# Reading a minibinder interface on ApaG

The binder covers a stretch of β-sheet on ApaG, a protein from Betaproteobacteria, together with the loops beside it. The strands expose isoleucine, leucine, phenylalanine and valine side chains, bordered by glutamines and charged residues, while several glycines leave the backbone accessible.

Target sequence: MSNSPLTVQVEPRFLADQSSAGDGIYTFSYTITVTNTATVPMQLIARRWVINDASGHTQEVKGLGVIGQQPLLAPGESFRYTSGCRLQAPSGTMHGSYFVVSEEGERFDVPVPMFVLEADADGAAGTRVLH

The binder is a helical protein of 83 residues that meets this surface with its first and third helices.

Starting sequence: SLEEKKDKKLAKKIYRILFKVFARLEKLQHEDDKKLKKMAKKVYKIIKKLIKIYSKSGDKYKHTIKVLTDFKEILEFVFPEDL

A model of the two together, with the target as the first chain:
């Protein structure tokens, strides 16, 4: 059983209308839901992302908060947000962590497991329309 | 112990102050990069000074020092070239 105080769910999407294969620009969004599964309030202070694309380029992103917020999550509370990234190749991966502090002052590094970013280069992934 | 309870209470106060300071830094992150880096450097110096002060009393302030250190390390991580 994990000792992490937050669970993390990620839903990536390719944004074709903000991408240009001719220019080598592949834009993705990712919608993240974090849930406080601990028994004390937890506050998300900072994030770190490592982004690798299929051509071998690596980016590291560090910053305070997420989308202009440092959410304080009561026990059982969730926070959902959408953010984005850009690759120079049609596929890649992301992984990272959140820096979280409990209201009691304890720090936790909350891992975000690796997830895949993949463009709709020939429409195969784009036909996942739905549901 | 009574001393540990007093330390934990102080640590909570310091946490609340630092959270407000870091919320201000987060806002500046979206407004003005020069002001952000200037304030981050100032906050970092103050945190280091407070750690030094509280460390003079051995383990009396260990929880307070941990809070200060955690926020110091977040600054070092986010601003590795600016501090």

All structures and binding effects described here are computed, not measured. Each candidate is compared with the template, the best design up to that point.

## Helix 1 and the target's Leu64 region

The first candidate carries E26L, which is predicted to strengthen binding. The binder's Glu26 lies against target Leu64, Gly68 and Gln70 and hydrogen-bonds to the Gly68 backbone. Leucine gives up that bond but keeps these neighbours and adds target Gln69. A backbone hydrogen bond from binder Phe22 to target Gln70 also disappears, so nonpolar packing seems to matter more here than these polar links. E26L enters the template.

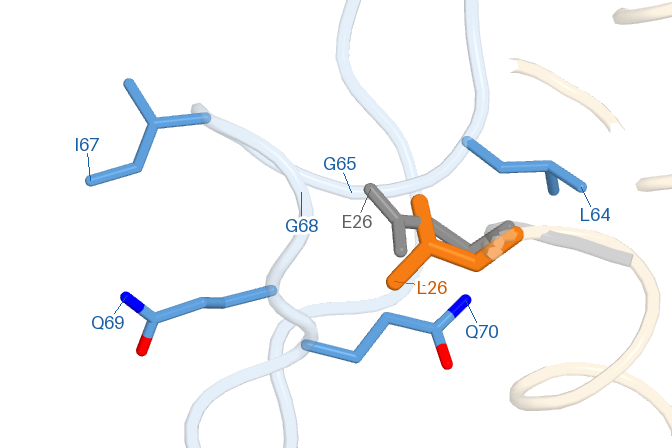
E26L, with the old side chain in gray, the new one in orange, and target residues including Leu64, Gly68, Gln69 and Gln70 in blue. Dashes in these pictures mark polar contacts in a single prediction; the discussion ignores those that don't recur across predictions.

Together, F22Q and L26N are predicted to be strongly deleterious. In the template, binder Phe22 rests on target Ile45 and Leu64, a helical turn from Leu26. The candidate cannot be placed reliably on the target, so its contacts are unknown. Replacing both hydrophobic side chains with amides plausibly undermines the patch, but their separate shares cannot be judged.

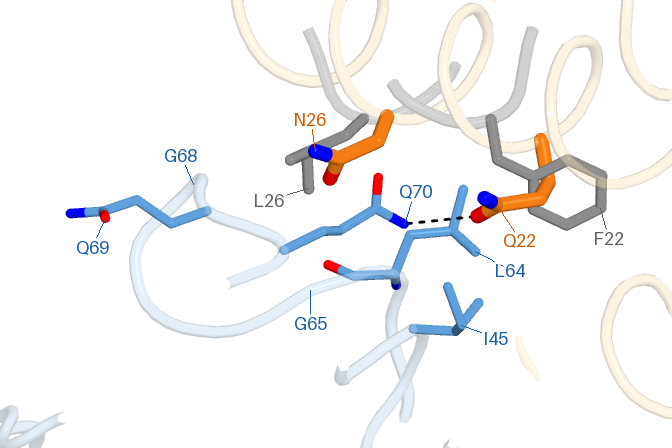
F22Q and L26N, shown with target Ile45, Leu64, Gly68 and Gln70.

L26I is predicted to be neutral, and leucine stays. Isoleucine still meets target Leu64, Gly68 and Gln70, exchanging Gln69 for Gly65, while binder Phe19 and Phe79 pick up contacts. The site appears to accept either shape of aliphatic side chain.

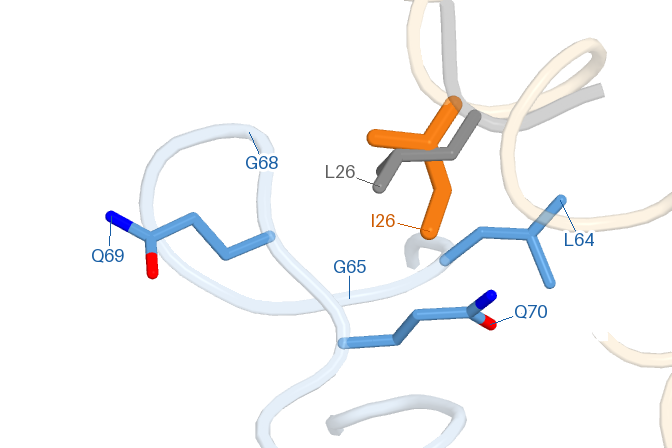
L26I beside target Leu64, Gly65, Gly68, Gln69 and Gln70.

With L26S, the candidate underperforms in silico. Serine touches target Leu64 and hydrogen-bonds to its backbone, but no longer reaches the loop from Gly68 to Gln70. Other contacts shift in both directions. The likely lesson is that a small polar group cannot replace leucine's coverage.

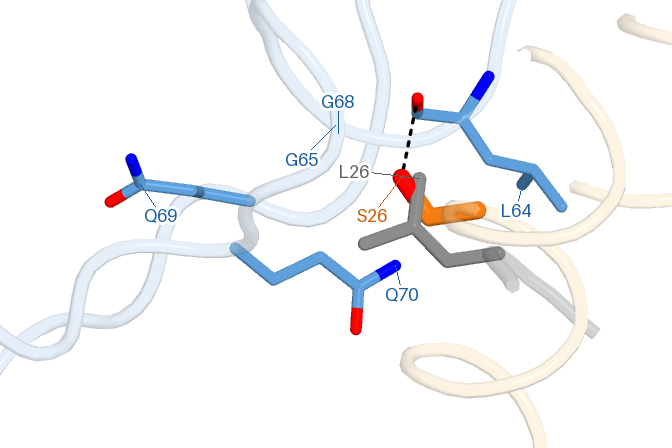
L26S with target Leu64 and loop residues Gly68, Gln69 and Gln70.

## Helix 3, the sheet and the flanking loops

Pairing F19L in helix 1 with F77W in helix 3 leaves predicted binding essentially unchanged. Binder Phe19 lies against target Gln43, whereas leucine only grazes Gln43, Ile45 and Val101. Tryptophan keeps the hold of Phe77 on target Arg48 and Phe99 but loses Lys62. Both edits may be tolerated, or their effects may cancel; neither is kept.

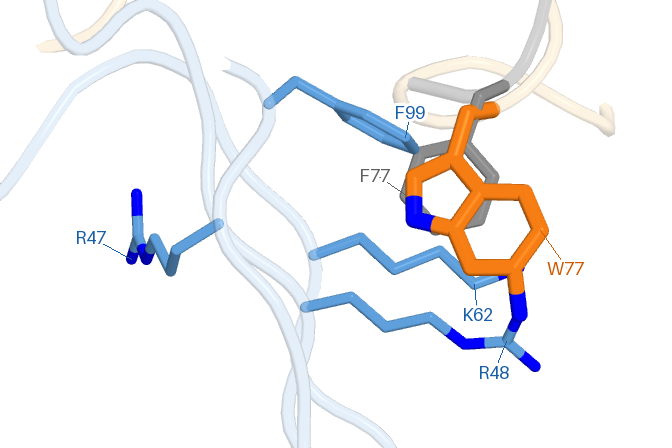
F77W near target Arg47, Arg48, Lys62 and Phe99.

The combination of H30Q and D70V outperforms the template in silico. Binder position 30, in helix 1, skims target Gly68 with either side chain. In helix 3, Asp70 contacts target Arg107 and bonds to its backbone, while valine spreads across Phe99, Val101, Gly105 and Arg107. Binder Lys66 also settles against target Gly105 and forms a salt bridge with Glu106. The new hydrophobic packing suggests that valine contributes more, although the pair does not isolate it. Both edits are carried forward.

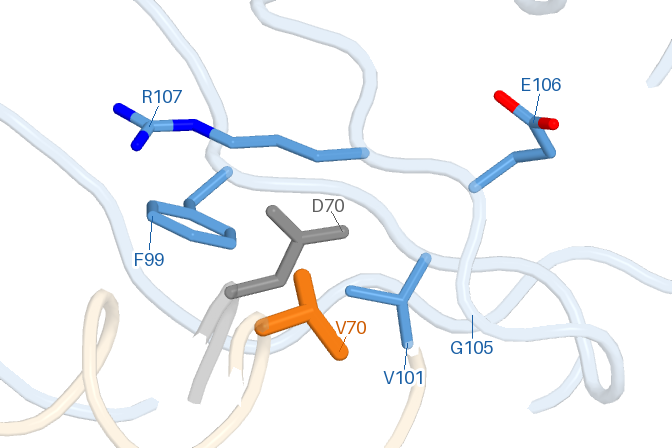
D70V among target Phe99, Val101, Gly105, Glu106 and Arg107.

Q29I with F77D is predicted to weaken binding sharply. In helix 1, isoleucine still touches target Leu64 but cannot reproduce the hydrogen bond from Gln29 to its backbone. Binder Asp77 gains a salt bridge to target Arg107, yet abandons Ala46, Arg47 and Arg48. Binder Val70 and Ile74 also lose target Phe99. Either the missing bond or the charge on a largely nonpolar patch could be responsible.

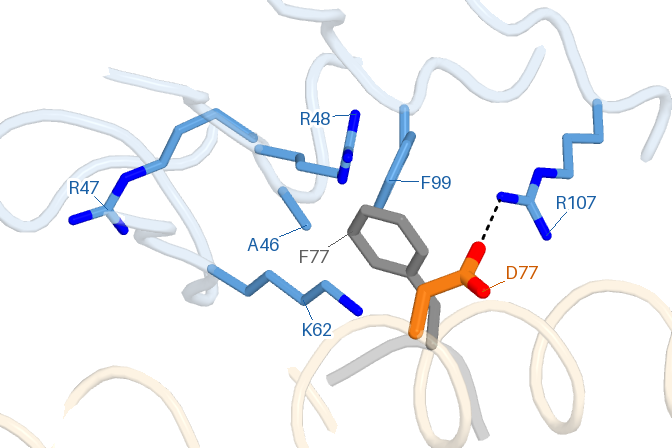
F77D with target Ala46, Arg47, Arg48, Lys62, Phe99 and Arg107.

For K66R, the prediction is neutral, so lysine remains. Arginine merely brushes target Glu104 and Gly105 and lacks the salt bridge to Glu106. That bridge therefore seems dispensable, as ion pairs exposed to water often are.

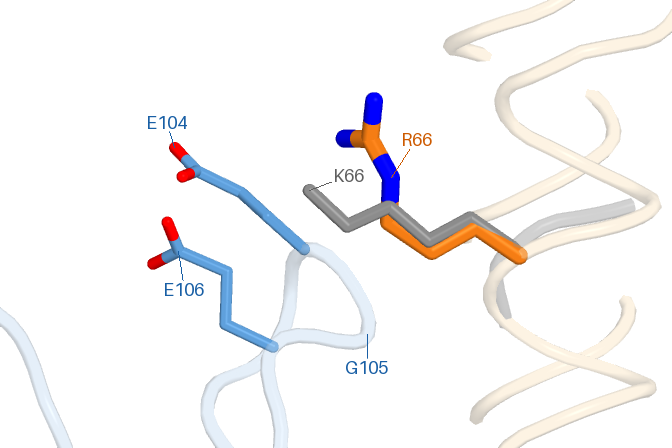
K66R beside target Glu104, Gly105 and Glu106.

Back in helix 1, L26R is predicted to be deleterious. Arginine keeps leucine's neighbours and hydrogen-bonds to the target's Gly68 backbone, as glutamate does. Elsewhere, binder Tyr15 loses its bond to target Gln43, and binder Val70 parts from Gly105. Both charges fare worse than leucine at position 26, perhaps because partly burying them costs more than the bond returns.

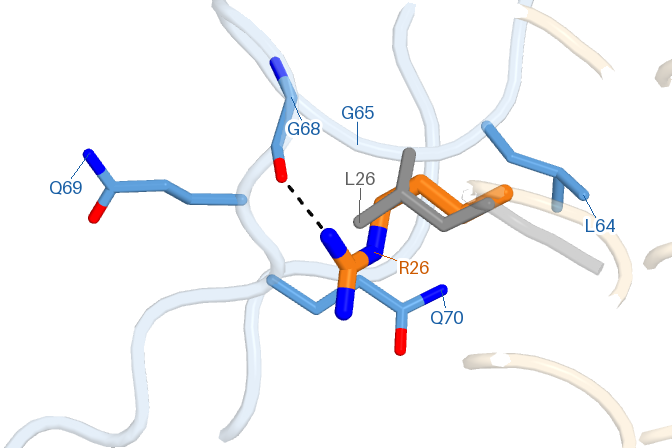
L26R against target Leu64, Gly68, Gln69 and Gln70.

A candidate bearing Q29V and V70D underperforms by a wide margin in silico. Valine at 29 makes no lasting contact, forfeiting target Gly63 and the backbone bond to Leu64. Aspartate at 70 retains only target Arg107, and binder Lys66 leaves Gly105 and Glu106. Both helices lose contacts, so the penalty cannot be assigned to one edit.

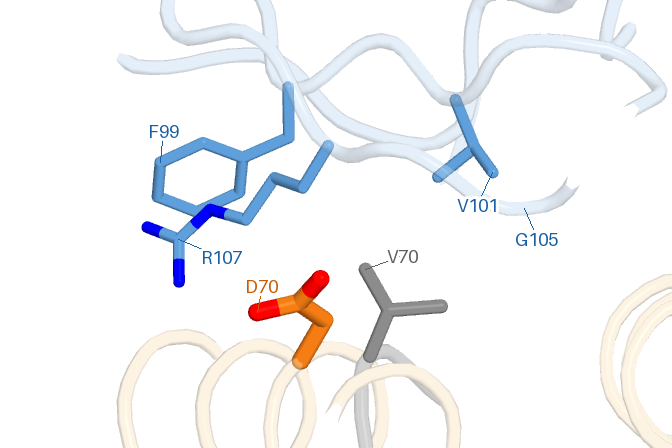
V70D facing target Phe99, Val101, Gly105 and Arg107.

## Helix 1 along the target's Gln43 and Gly63

F19W plus Q29F is predicted to weaken binding greatly. Tryptophan stays on target Gln43 and extends to Gln70. Phenylalanine at 29 touches target Gly63 but loses Leu64 and its backbone bond, while binder Val70 slips off Phe99 and Gly105. Isoleucine, valine and phenylalanine at 29 all remove the same bond and all accompany large losses. This implicates Gln29, although each comes with a second edit.

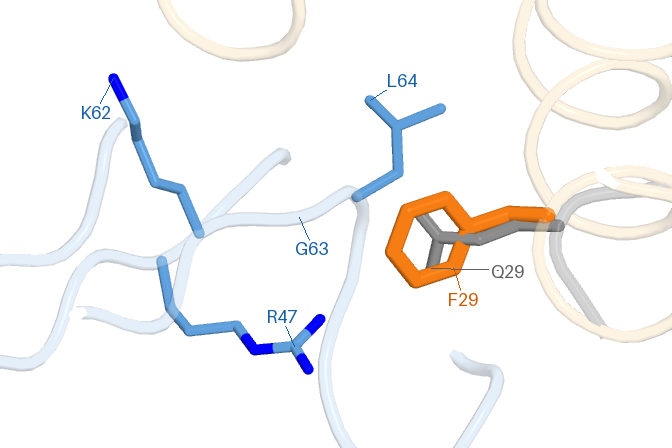
Q29F near target Arg47, Lys62, Gly63 and Leu64.

F19Q on its own is predicted to be strongly beneficial. Where phenylalanine simply leans on target Gln43, glutamine forms a hydrogen bond with it. Amides can both donate and accept such bonds, so this polar spot probably suits glutamine better than an aromatic ring. The template takes up F19Q.

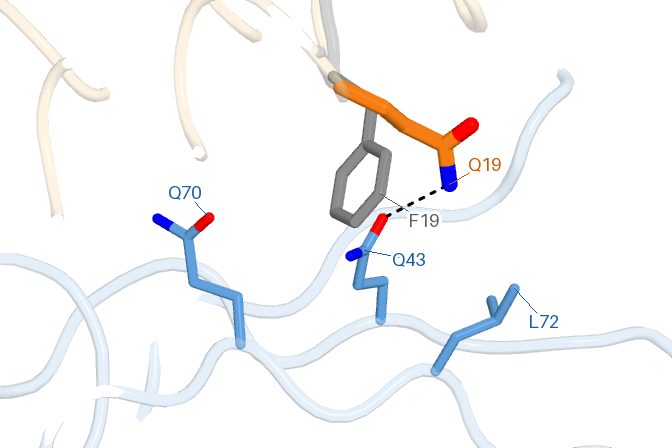
F19Q with target Gln43, Gln70 and Leu72.

## Helix 2 and the rim of the interface

M39F makes no appreciable difference in silico and is not retained. The position belongs to the binder's second helix, and neither methionine nor phenylalanine engages the target consistently from there.

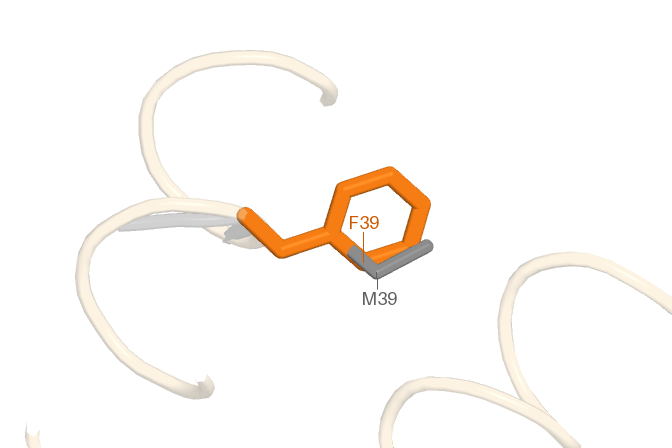
M39F, with no target residue near enough to be drawn.

The edit K66T is predicted to weaken binding. Threonine loses lysine's contacts with target Gly105 and Glu106. Binder Val70 also loses Gly105, although binder Tyr15 gains Val101. Since arginine drops the salt bridge without penalty, a better explanation may be that this position prefers a long, positive side chain, or that β-branched threonine suits the helix poorly.

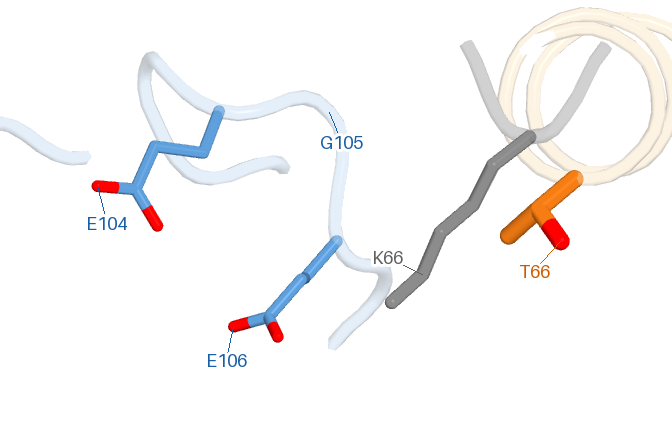
K66T alongside target Glu104, Gly105 and Glu106.

## Around the target's Ile45 and Phe99

K12L together with I74A is predicted to be beneficial, and both join the template. In helix 1, Lys12 has a marginal contact with target Glu103, and leucine has no stable partner. In helix 3, Ile74 touches target Ile45 and Phe99, while alanine keeps only Phe99. The contacts do not explain the gain. Alanine's strong preference for helices might help, but neither edit is tested alone.

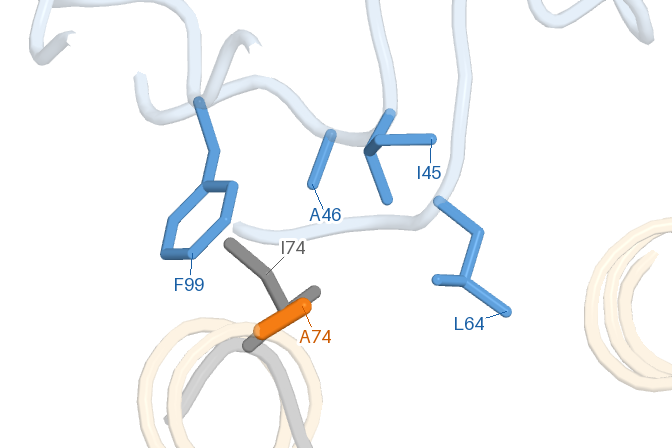
I74A over target Ile45, Ala46, Leu64 and Phe99.

With F22L, the candidate performs on a par with the template in silico. Phenylalanine sits against target Ile45 and Leu64, whereas leucine makes only glancing contact with these and Gln70. An aromatic ring appears unnecessary here, though Phe22 is kept.

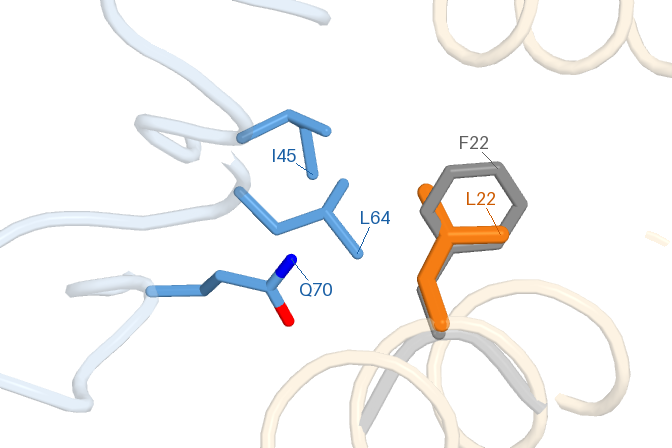
F22L near target Ile45, Leu64 and Gln70.

F77L is predicted to have little effect and is not adopted. Leucine gives up target Ala46, Arg47 and Arg48 but stays on Phe99. Nonpolar contact with Phe99 may thus be the main job of binder position 77. Aspartate loses those same neighbours, so any harm it does more likely comes from its charge.

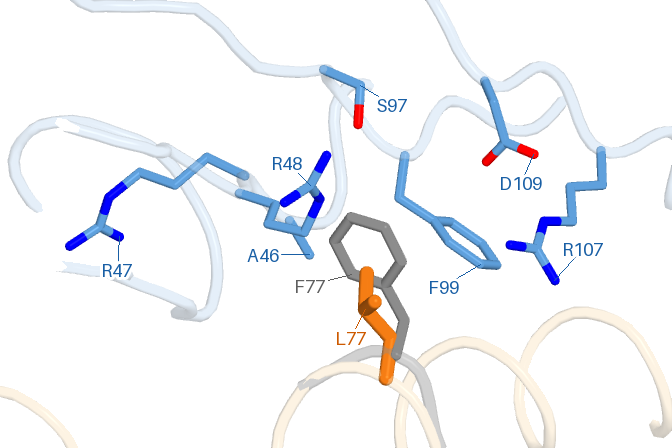
F77L with target Ala46, Arg47, Arg48 and Phe99.

## The interface as a whole

The best design carries K12L, F19Q, E26L, H30Q, D70V and I74A. It far outperforms the starting design in silico, and its interface is modelled with confidence.

Final sequence: SLEEKKDKKLALKIYRILQKVFARLLKLQQEDDKKLKKMAKKVYKIIKKLIKIYSKSGDKYKHTIKVLTVFKEALEFVFPEDL

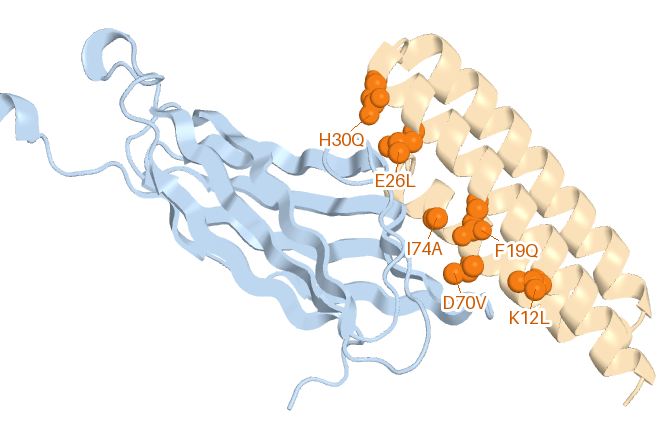
The whole final complex, with the target in pale blue, the binder in pale orange, and side chains that differ from the start as orange spheres.

On helix 1, the predictions favor hydrophobic side chains flanked by glutamines. Binder Gln19 bonds to target Gln43, and binder Gln29, on less direct evidence, is valuable for reaching the target's Leu64 backbone. Between them, position 22 accepts phenylalanine or leucine, and position 26 does best with leucine or isoleucine.

On helix 3, they favor nonpolar cover for target Phe99: valine at 70 and alanine at 74, each supported only by paired edits, and phenylalanine or leucine at 77. Lysine or arginine suits position 66. Binder Tyr15, Glu73 and Val78 also contact the target, but their preferences are untested.

The predictions argue against charged or small polar residues at 26 and against threonine at 66. More tentatively, because the evidence comes from pairs, they discourage glutamine at 22, hydrophobic replacements for Gln29, and aspartate at 70 or 77.